The starting design is a nanobody that sits against a largely helical site on L-2-amino-thiazoline-4-carboxylic acid hydrolase from Methanobacteriales. All structures and binding effects here are computed, with no experimental measurement behind them.

Target sequence: MKGYSQKDKIKLLTEFHSFNKGIEKVMAEKFGEKFARNAARNIKKEFKSLLQDMPYIGGDENPLTVTLTSTTRDLAVYLVLKRMGKDVAEIGKICYEYADKSLKDNSDKIMPMDNPQAINYLKYLAGESKKRKYPEDYVYDFIEGEDFDFGLDFTECAICKFFHQNGADEFVPYMCATDIPESKYGNLGLHRTGTLAEGYSKCDFRYKKGRKTKIASTVIKN

Starting nanobody: QVQLVESGGGSVQPGESLRLSCQASGRHFRAFMFAWYRQAPGKQRELVARIFRNVPLEYGDSAWGRFTISRDNTRNTVYLQMTSLNVEDTAVYYCNGLERENRGIFIYEEYWGRGTQVTVSS

The predicted pose of the binder on its target:
């Protein structure tokens, strides 16, 4: 586990335990408690295995590391439930529902889109991503223009790359769909017409305070 | 719970210097973005300086050329070196920090210190 400290690994496992309890509850409601307990046990083993190969993209130096590490937990769910005979739509909706509830419950932590710290953070990170210090990292541009407050164009995605390595390309669109509840509960007014996961040349994020969220998704109706 | 604690404020005469410090207390705090803001009586809070890790990103108009933001990662402390102070620099100075919390592009914890008073008077 290249670049991650032992302290980092402990933190990731601690956060995973909370996630896994929440996912177990959703699975128990859908498939029964015996199935859910068995699945949750295997998801823990799978997550520990995924941590061995999860790429280092800068850790604390790159806050988008949290986006990769958080979706790696969902990847563990996908790999286990897929082996247990569930299809991607069932698995994706379980993970989406959990993410939706989590974002709703944490909506007070969604920073206002006009917060100067958030904007300057995104501008700086976009510039750093273009240096490609870590080959498995995100690459994106900060976008200015008319008819929106600001945007981001992602041309490479760490989630897409890591999920591809694990045979989970079909599952990535469900992770991309979690941008829907973030925008809705944060009043971010996100419009996005395509994603890398769905075959487009970029993910085109356009934000505008006060407008209705409008995201093209092939897997989640919004 | 994380608290940002400012220090180094005080009373000085015009032309003198001060160095403000901001240090996190409590659990491990891994803020990636820090800023200094200030608020004079009856005025809106304004940006003084912003730093990402060890890279100064921005200085407010009032700070340009006189103030320097820096960070010492070994002490987990952010500094504001202020020189050539004048009466208009009298304000409460606040430390601000961001820490990433979750998968959302906009999910952060934002932390503010309680402020430290800087008074410049002859």
């Amino acid at each position: 586990m290249k670049g991650y400290s032992q302290k980092d690994k402990i933190k990731l496992l601690t956060e995973f335990h909370s996630f896994n309890k929440g996912i177990e509850k959703v699975m128990a409601e859908k498939f029964g408690e015996k199935f859910a307990r068995n699945a949750a046990r295997n998801i823990k083993k799978e997550f520990k295995s995924l941590l061995q190969d999860m790429p280092y993209i800068g850790g604390d130096e790159n806050p988008l590391t949290v986006t990769l590490t958080s979706t790696t937990r969902d990847l563990a769910v996908y790999l286990v439930l897929k082996r247990m005979g569930k299809d991607v739509a069932e698995i994706g909706k379980i993970c989406y529902e959990y993410a939706d509830k989590s974002l709703k419950d944490n909506s007070d932590k969604i920073m206002p889109m006009d917060n100067p710290q958030a904007i300057n953070y995104l501008k700086y990170l976009a510039g750093e991503s273009k240096k490609r210090k870590y080959p498995e990292d995100y690459v994106y541009d900060f976008i200015e223009g008319e008819d929106f407050d600001f945007g981001l164009d992602f041309t490479e995605c760490a989630i897409c790359k890591f999920f591809h390595q694990n045979g989970a390309d079909e599952f990535v669109p469900y992770m991309c769909a979690t941008d829907i509840p973030e925008s809705k509960y944060g009043n971010l007014g996100l419009h996005r017409t395509g994603t890398l996961a769905e075959g487009y040349s970029k993910c085109d994020f356009r934000y505008k305070k006060g407008r209705k969220t409008k995201i093209a998704s092939t897997v989640i109706k919004n | 719970q994380v608290q940002l604690v400012e220090s180094g404020g005080g009373s000085v005469q015009p032309g003198e210097s001060l160095r403000l410090s901001c240090q996190a207390s409590g659990r491990h705090f891994r803020a990636f973005m820090f800023a200094w803001y200030r608020q004079a009586p009856g005025k809106q809070r304004e940006l003084v300086a912003r730093i990402f890790r060890n890279v100064p990103l921005e200085y407010g108009d009032s700070a340009w050329g006189r103030f320097t933001i820096s960070r010492d990662n070994t002490r987990n402390t952010v500094y504001l070196q202020m020189t050539s102070l004048n009466v208009e620099d009298t304000a409460v100075y606040y430390c601000n920090g961001l820490e990433r919390e979750n998968r959302g592009i906009f999910i952060y914890e934002e932390y503010w210190g309680r402020g430290t008073q800087v008074t410049v008077s002859s």

Numbering runs sequentially along each chain, without an antibody scheme. The binder's CDR3 pairs its backbone with target K109 and M111, placing binder F106 among target M113, L122, F150 and Y207. CDR1 and CDR2 meet the target around D60, E61, Q117, Y121 and Y124.

What does R100K/N102G do in CDR3? Binder R100 lies against target P63 and V66 and hydrogen-bonds to T67, while binder N102 only brushes target V66, S70 and S102.

Result: The mutant is predicted to bind more tightly and becomes the baseline. The lysine keeps the contacts with target P63 and V66 but lacks the hydrogen bond. Glycine may help the loop turn, though neither substitution is tested alone.

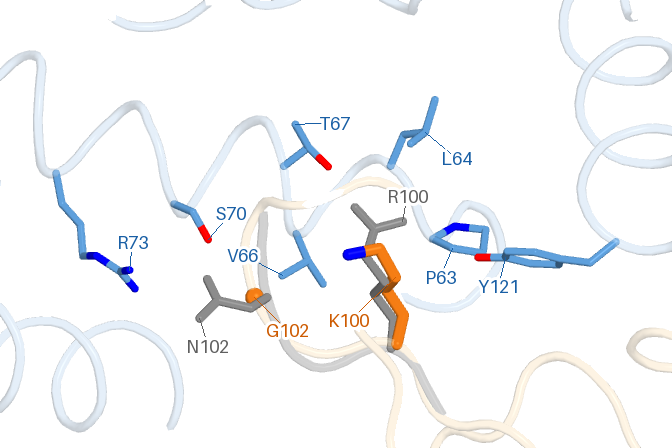
R100K/N102G near target P63, V66 and T67, with old side chains gray, new ones orange and target residues blue. In every panel, a dashed line is a polar contact in that particular model; only those that persist from model to model count as bonds in the text.

How does R53S/R103K fare? In CDR2, R53 touches target E61 and forms a salt bridge with E128. In CDR3, R103 pairs with target D74 but also sits near the target's positively charged R73.

Result: Predicted binding is stronger, and both substitutions carry forward. The serine gives up the bridge to target E128. The lysine keeps the one to target D74 without the close approach to R73, so reduced repulsion may contribute.

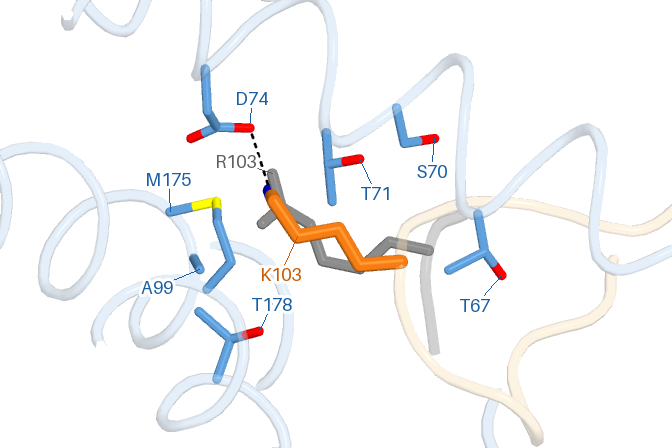
R103K beside target T67, S70, T71 and D74.

What happens with G102M/E109K in CDR3? Binder G102 makes little contact, and binder E109 forms a salt bridge with target K109.

Result: This is a poorer predicted binder, so the baseline stays. The methionine reaches target S102, L103 and N106, but the salt bridge disappears, as does binder K103's backbone hydrogen bond to target T67. Those losses may outweigh the added packing.

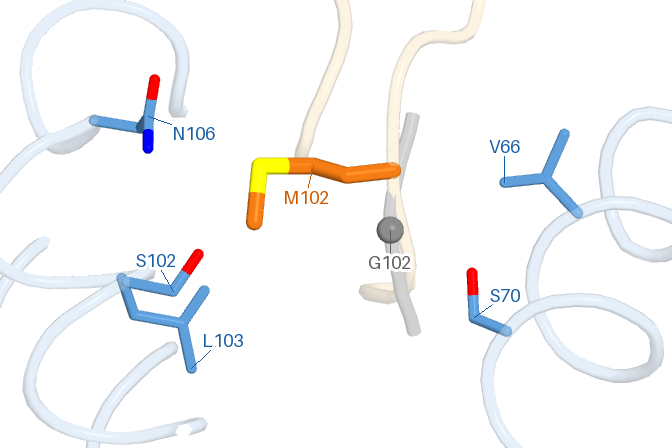
G102M near target S102, L103 and N106.

How does CDR3 respond to K103L/G104N? Binder K103 rests against target S70 and T71, pairs with D74 and bonds through its backbone to T67. Binder G104 grazes target T67 and E182.

Result: The calculation disfavors the pair, and it is dropped. The asparagine hydrogen-bonds to target T178 and D179, but the leucine makes only faint contact. Leaving target D74 without its polar partner is a plausible cost.

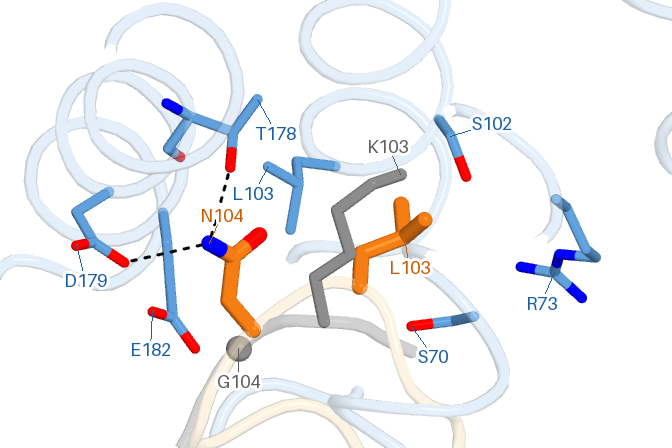
K103L/G104N near target S70, T178, D179 and E182.

What about M33I/V55L/G104R, one substitution in each CDR? Binder M33 leans on target Y121. Binder V55 just reaches target Y124, and binder G104 lies near target T67 and E182.

Result: Predicted binding is far weaker, and the baseline stands. The mutant cannot be placed reliably on the target, leaving no contacts to interpret. Arginine may be too bulky for the glycine's position, but the other substitutions could also matter.

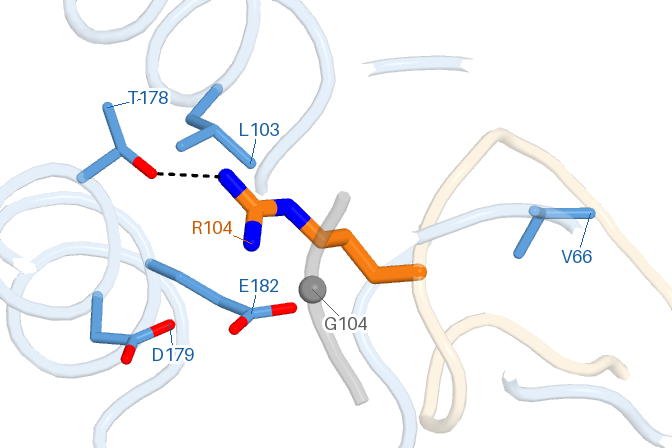
G104R with target T178, D179 and E182.

Does R50Y/I105L change things? In CDR2, R50 touches target Q117. In CDR3, I105 contacts target F154, and its backbone hydrogen-bonds to target E182.

Result: The combination is predicted to be advantageous and joins the baseline. The tyrosine adds a hydrogen bond to the backbone of target Q117, while the leucine keeps the bond to target E182 but loses F154. Either the new bond or an easier fit for leucine could account for the gain.

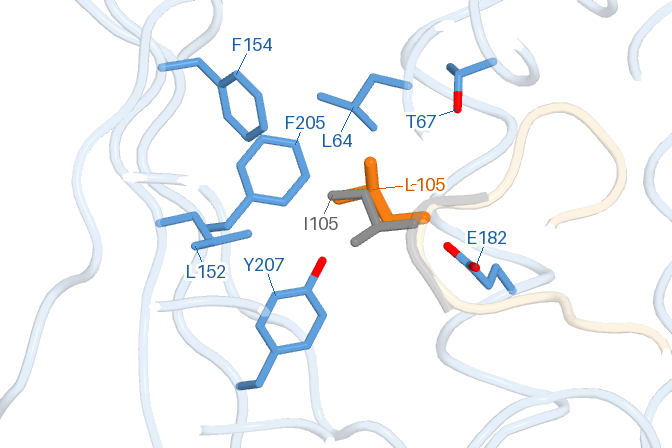
I105L among target L64, F154, E182 and Y207.

What follows from Y50R/E58F in CDR2? Binder Y50 rests on target Q117 and bonds to its backbone, while binder E58 skims target Q117 and N120.

Result: Predicted binding is about the same, and the mutant is not adopted. The arginine still touches target Q117, and the phenylalanine finds no lasting partner. This suggests that the tyrosine's hydrogen bond is dispensable.

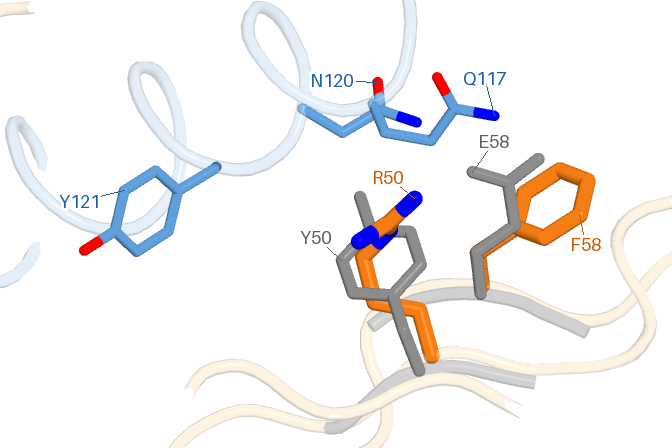
Y50R/E58F near target Q117, N120 and Y121.

What is the effect of F106Y/Y108L in CDR3? Binder F106 nestles among target M113, L122, F150, L188 and Y207, while binder Y108 lies against target M111 and hydrogen-bonds to Y121. Both also pair with the target's backbone.

Result: The pair is predicted to be severely damaging and is discarded. No dependable binding arrangement emerges, so the cause is uncertain. A hydroxyl may be costly to bury in that greasy pocket, and leucine may not replace a broad aromatic ring.

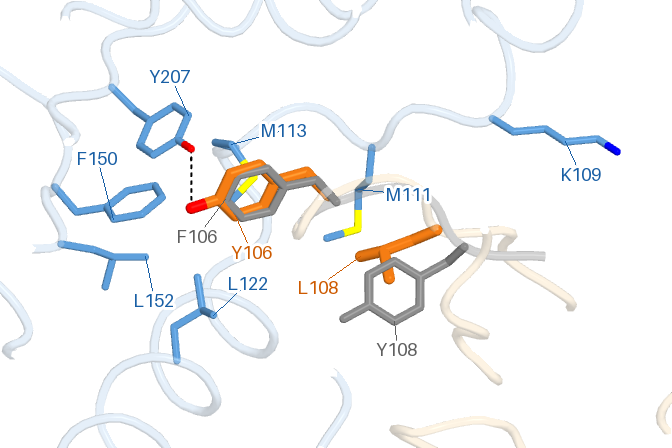
F106Y/Y108L with target M111, M113, L122, F150 and Y207.

Where does A31H/G102N/I107V lead? In CDR1, A31 touches target D60. In CDR3, G102 has only glancing contacts, and I107 meets target L103.

Result: These substitutions are predicted to be tolerated, with no clear gain, so the baseline is unchanged. The histidine has no consistent contact, the asparagine stays peripheral, and the valine shifts to target K109. Nearby contacts are lost too, and the structure does not explain why that costs so little.

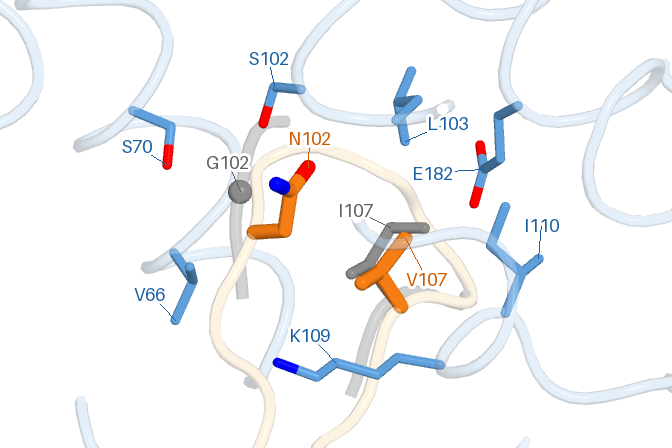
G102N/I107V near target S70, L103 and K109.

How does E58Y/K103Y/Y108F compare? In CDR2, E58 sits at the interface's edge. In CDR3, K103 pairs with target D74, and binder Y108 hydrogen-bonds to target Y121.

Result: The mutant is a better predicted binder and takes over as the baseline. Binder Y103 hydrogen-bonds to target D74 and lies against T71, Y98, A99 and T178. Binder F108 keeps its packing and backbone pairing without the hydroxyl, while Y58 hardly engages. Elsewhere, binder E101 gains a salt bridge to target K109, so the benefit may be spread across the interface.

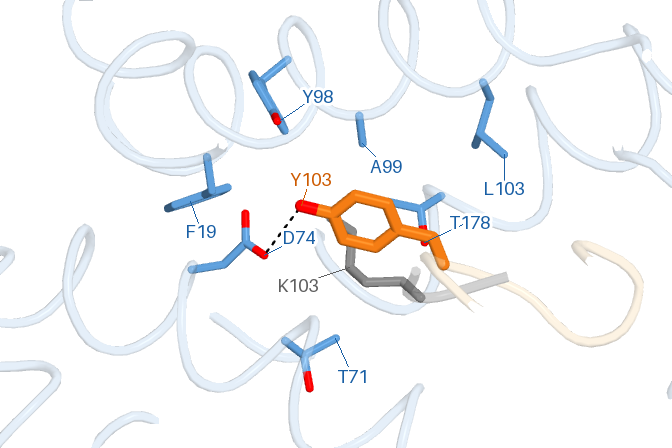
K103Y among target T71, D74, Y98, A99 and T178.

What comes of F52G/L105T? In CDR2, F52 spans target E61, P63 and Y124. In CDR3, L105 touches target L64 and bonds through its backbone to target E182.

Result: This mutant is predicted to bind far more weakly and is set aside. Glycine loses the ring's contacts, and threonine keeps only the backbone bond. Lost hydrophobic packing is the likely cause, at either position or both.

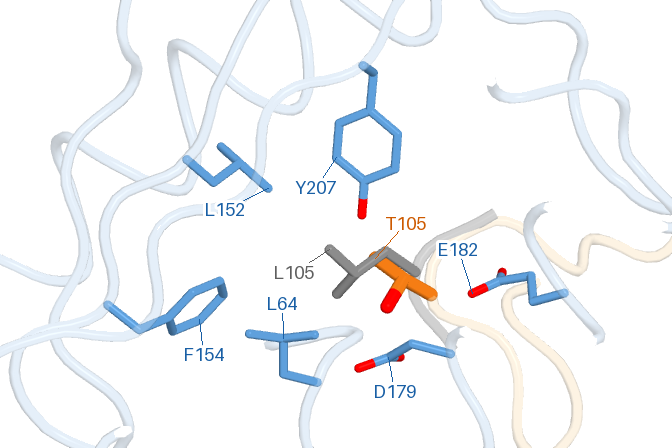
L105T near target L64, F154 and E182.

Does Y58T/E99Q make a difference? In CDR2, Y58 lightly brushes target N120, and in CDR3, E99 forms a salt bridge with target K11.

Result: Predicted binding is essentially unchanged, and the baseline is retained. The threonine hydrogen-bonds to target N120, while the glutamine loses the salt bridge. These effects may cancel, or both may be small.

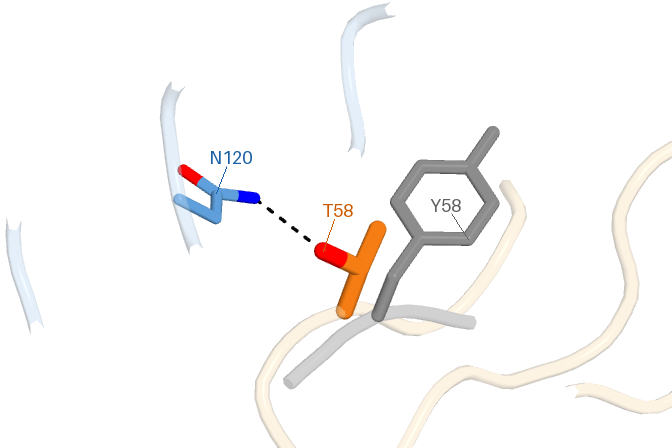
Y58T beside target N120.

What does Y50R/Y103K/E109D bring? In CDR2, Y50 now contacts target P116 and Q117. In CDR3, Y103 bonds to target D74 and touches its neighbors, while binder E109 pairs with target K109.

Result: The calculation favors this mutant, and all three substitutions are kept. The arginine hydrogen-bonds to target Q117. The lysine restores the salt bridge to target D74 and the backbone bond to T67, and the aspartate preserves the pairing with target K109. These polar contacts may fit better together, but no single substitution can take the credit.

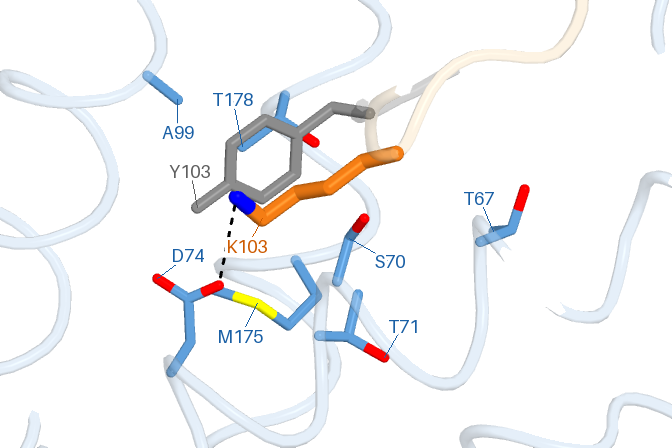
Y103K beside target T67, T71, D74 and T178.

How does R30Q/G104R behave? In CDR1, R30 forms a salt bridge with target E61, and in CDR3, G104 still only grazes target T67 and E182.

Result: The mutant is a far poorer predicted binder and is rejected. It has no trustworthy placement on the target, just like the earlier mutant containing G104R. That points toward crowding by the arginine, although G104R is never tested alone and losing the salt bridge could contribute.

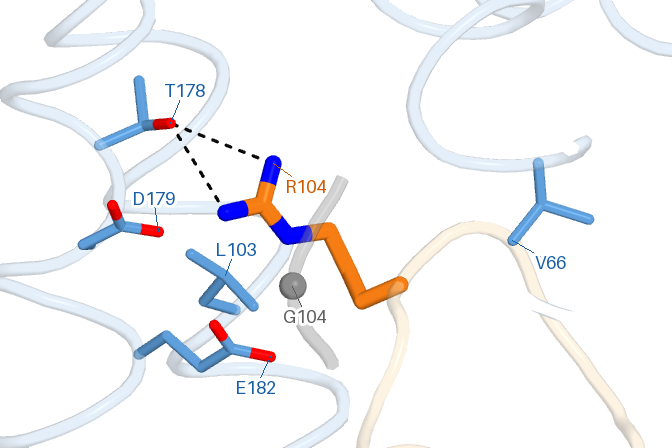
G104R with target V66, L103, T178 and E182.

The best design overall is the baseline reached with Y50R/Y103K/E109D. It differs from the start by R53S/E58Y/R100K/N102G/R103K/I105L/Y108F/E109D and is predicted to bind far more tightly, with a confidently modelled interface.

Final nanobody: QVQLVESGGGSVQPGESLRLSCQASGRHFRAFMFAWYRQAPGKQRELVARIFSNVPLYYGDSAWGRFTISRDNTRNTVYLQMTSLNVEDTAVYYCNGLEKEGKGLFIFDEYWGRGTQVTVSS

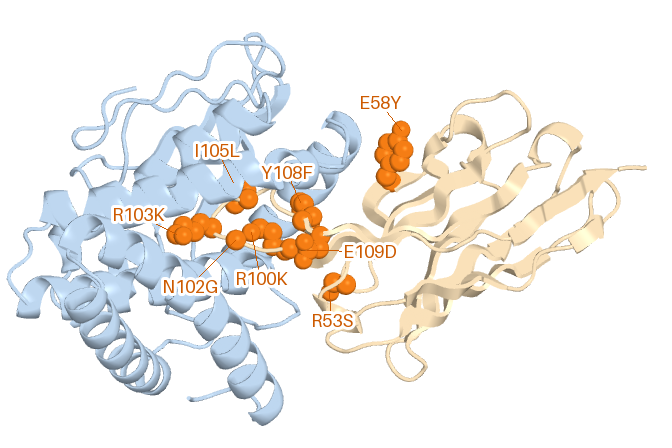
The final complex, with the target pale blue, the binder pale orange and side chains that differ from the start as orange spheres.

For this target, the predictions favor a hydrophobic CDR3 segment whose backbone bonds to target K109, M111 and E182. In the binder, that means leucine at 105, phenylalanine in the pocket at 106 and an aromatic ring at 108, supported by CDR2's F52 against target P63, Y121 and Y124.

Around that core, they favor matched charges: lysine at binder 103 for target D74, though a hydrogen-bonding tyrosine also serves, and an acidic residue at binder 109 for target K109. Lysine suits binder 100, beside target P63 and V66, while binder positions 50 and 58 accept varied side chains.

Because every mutant combines substitutions, the warnings are inferences. The predictions argue against enlarging binder G104, stripping hydrophobic bulk from 52 and 105, combining F106Y with Y108L, or leaving target D74 and K109 without complementary partners.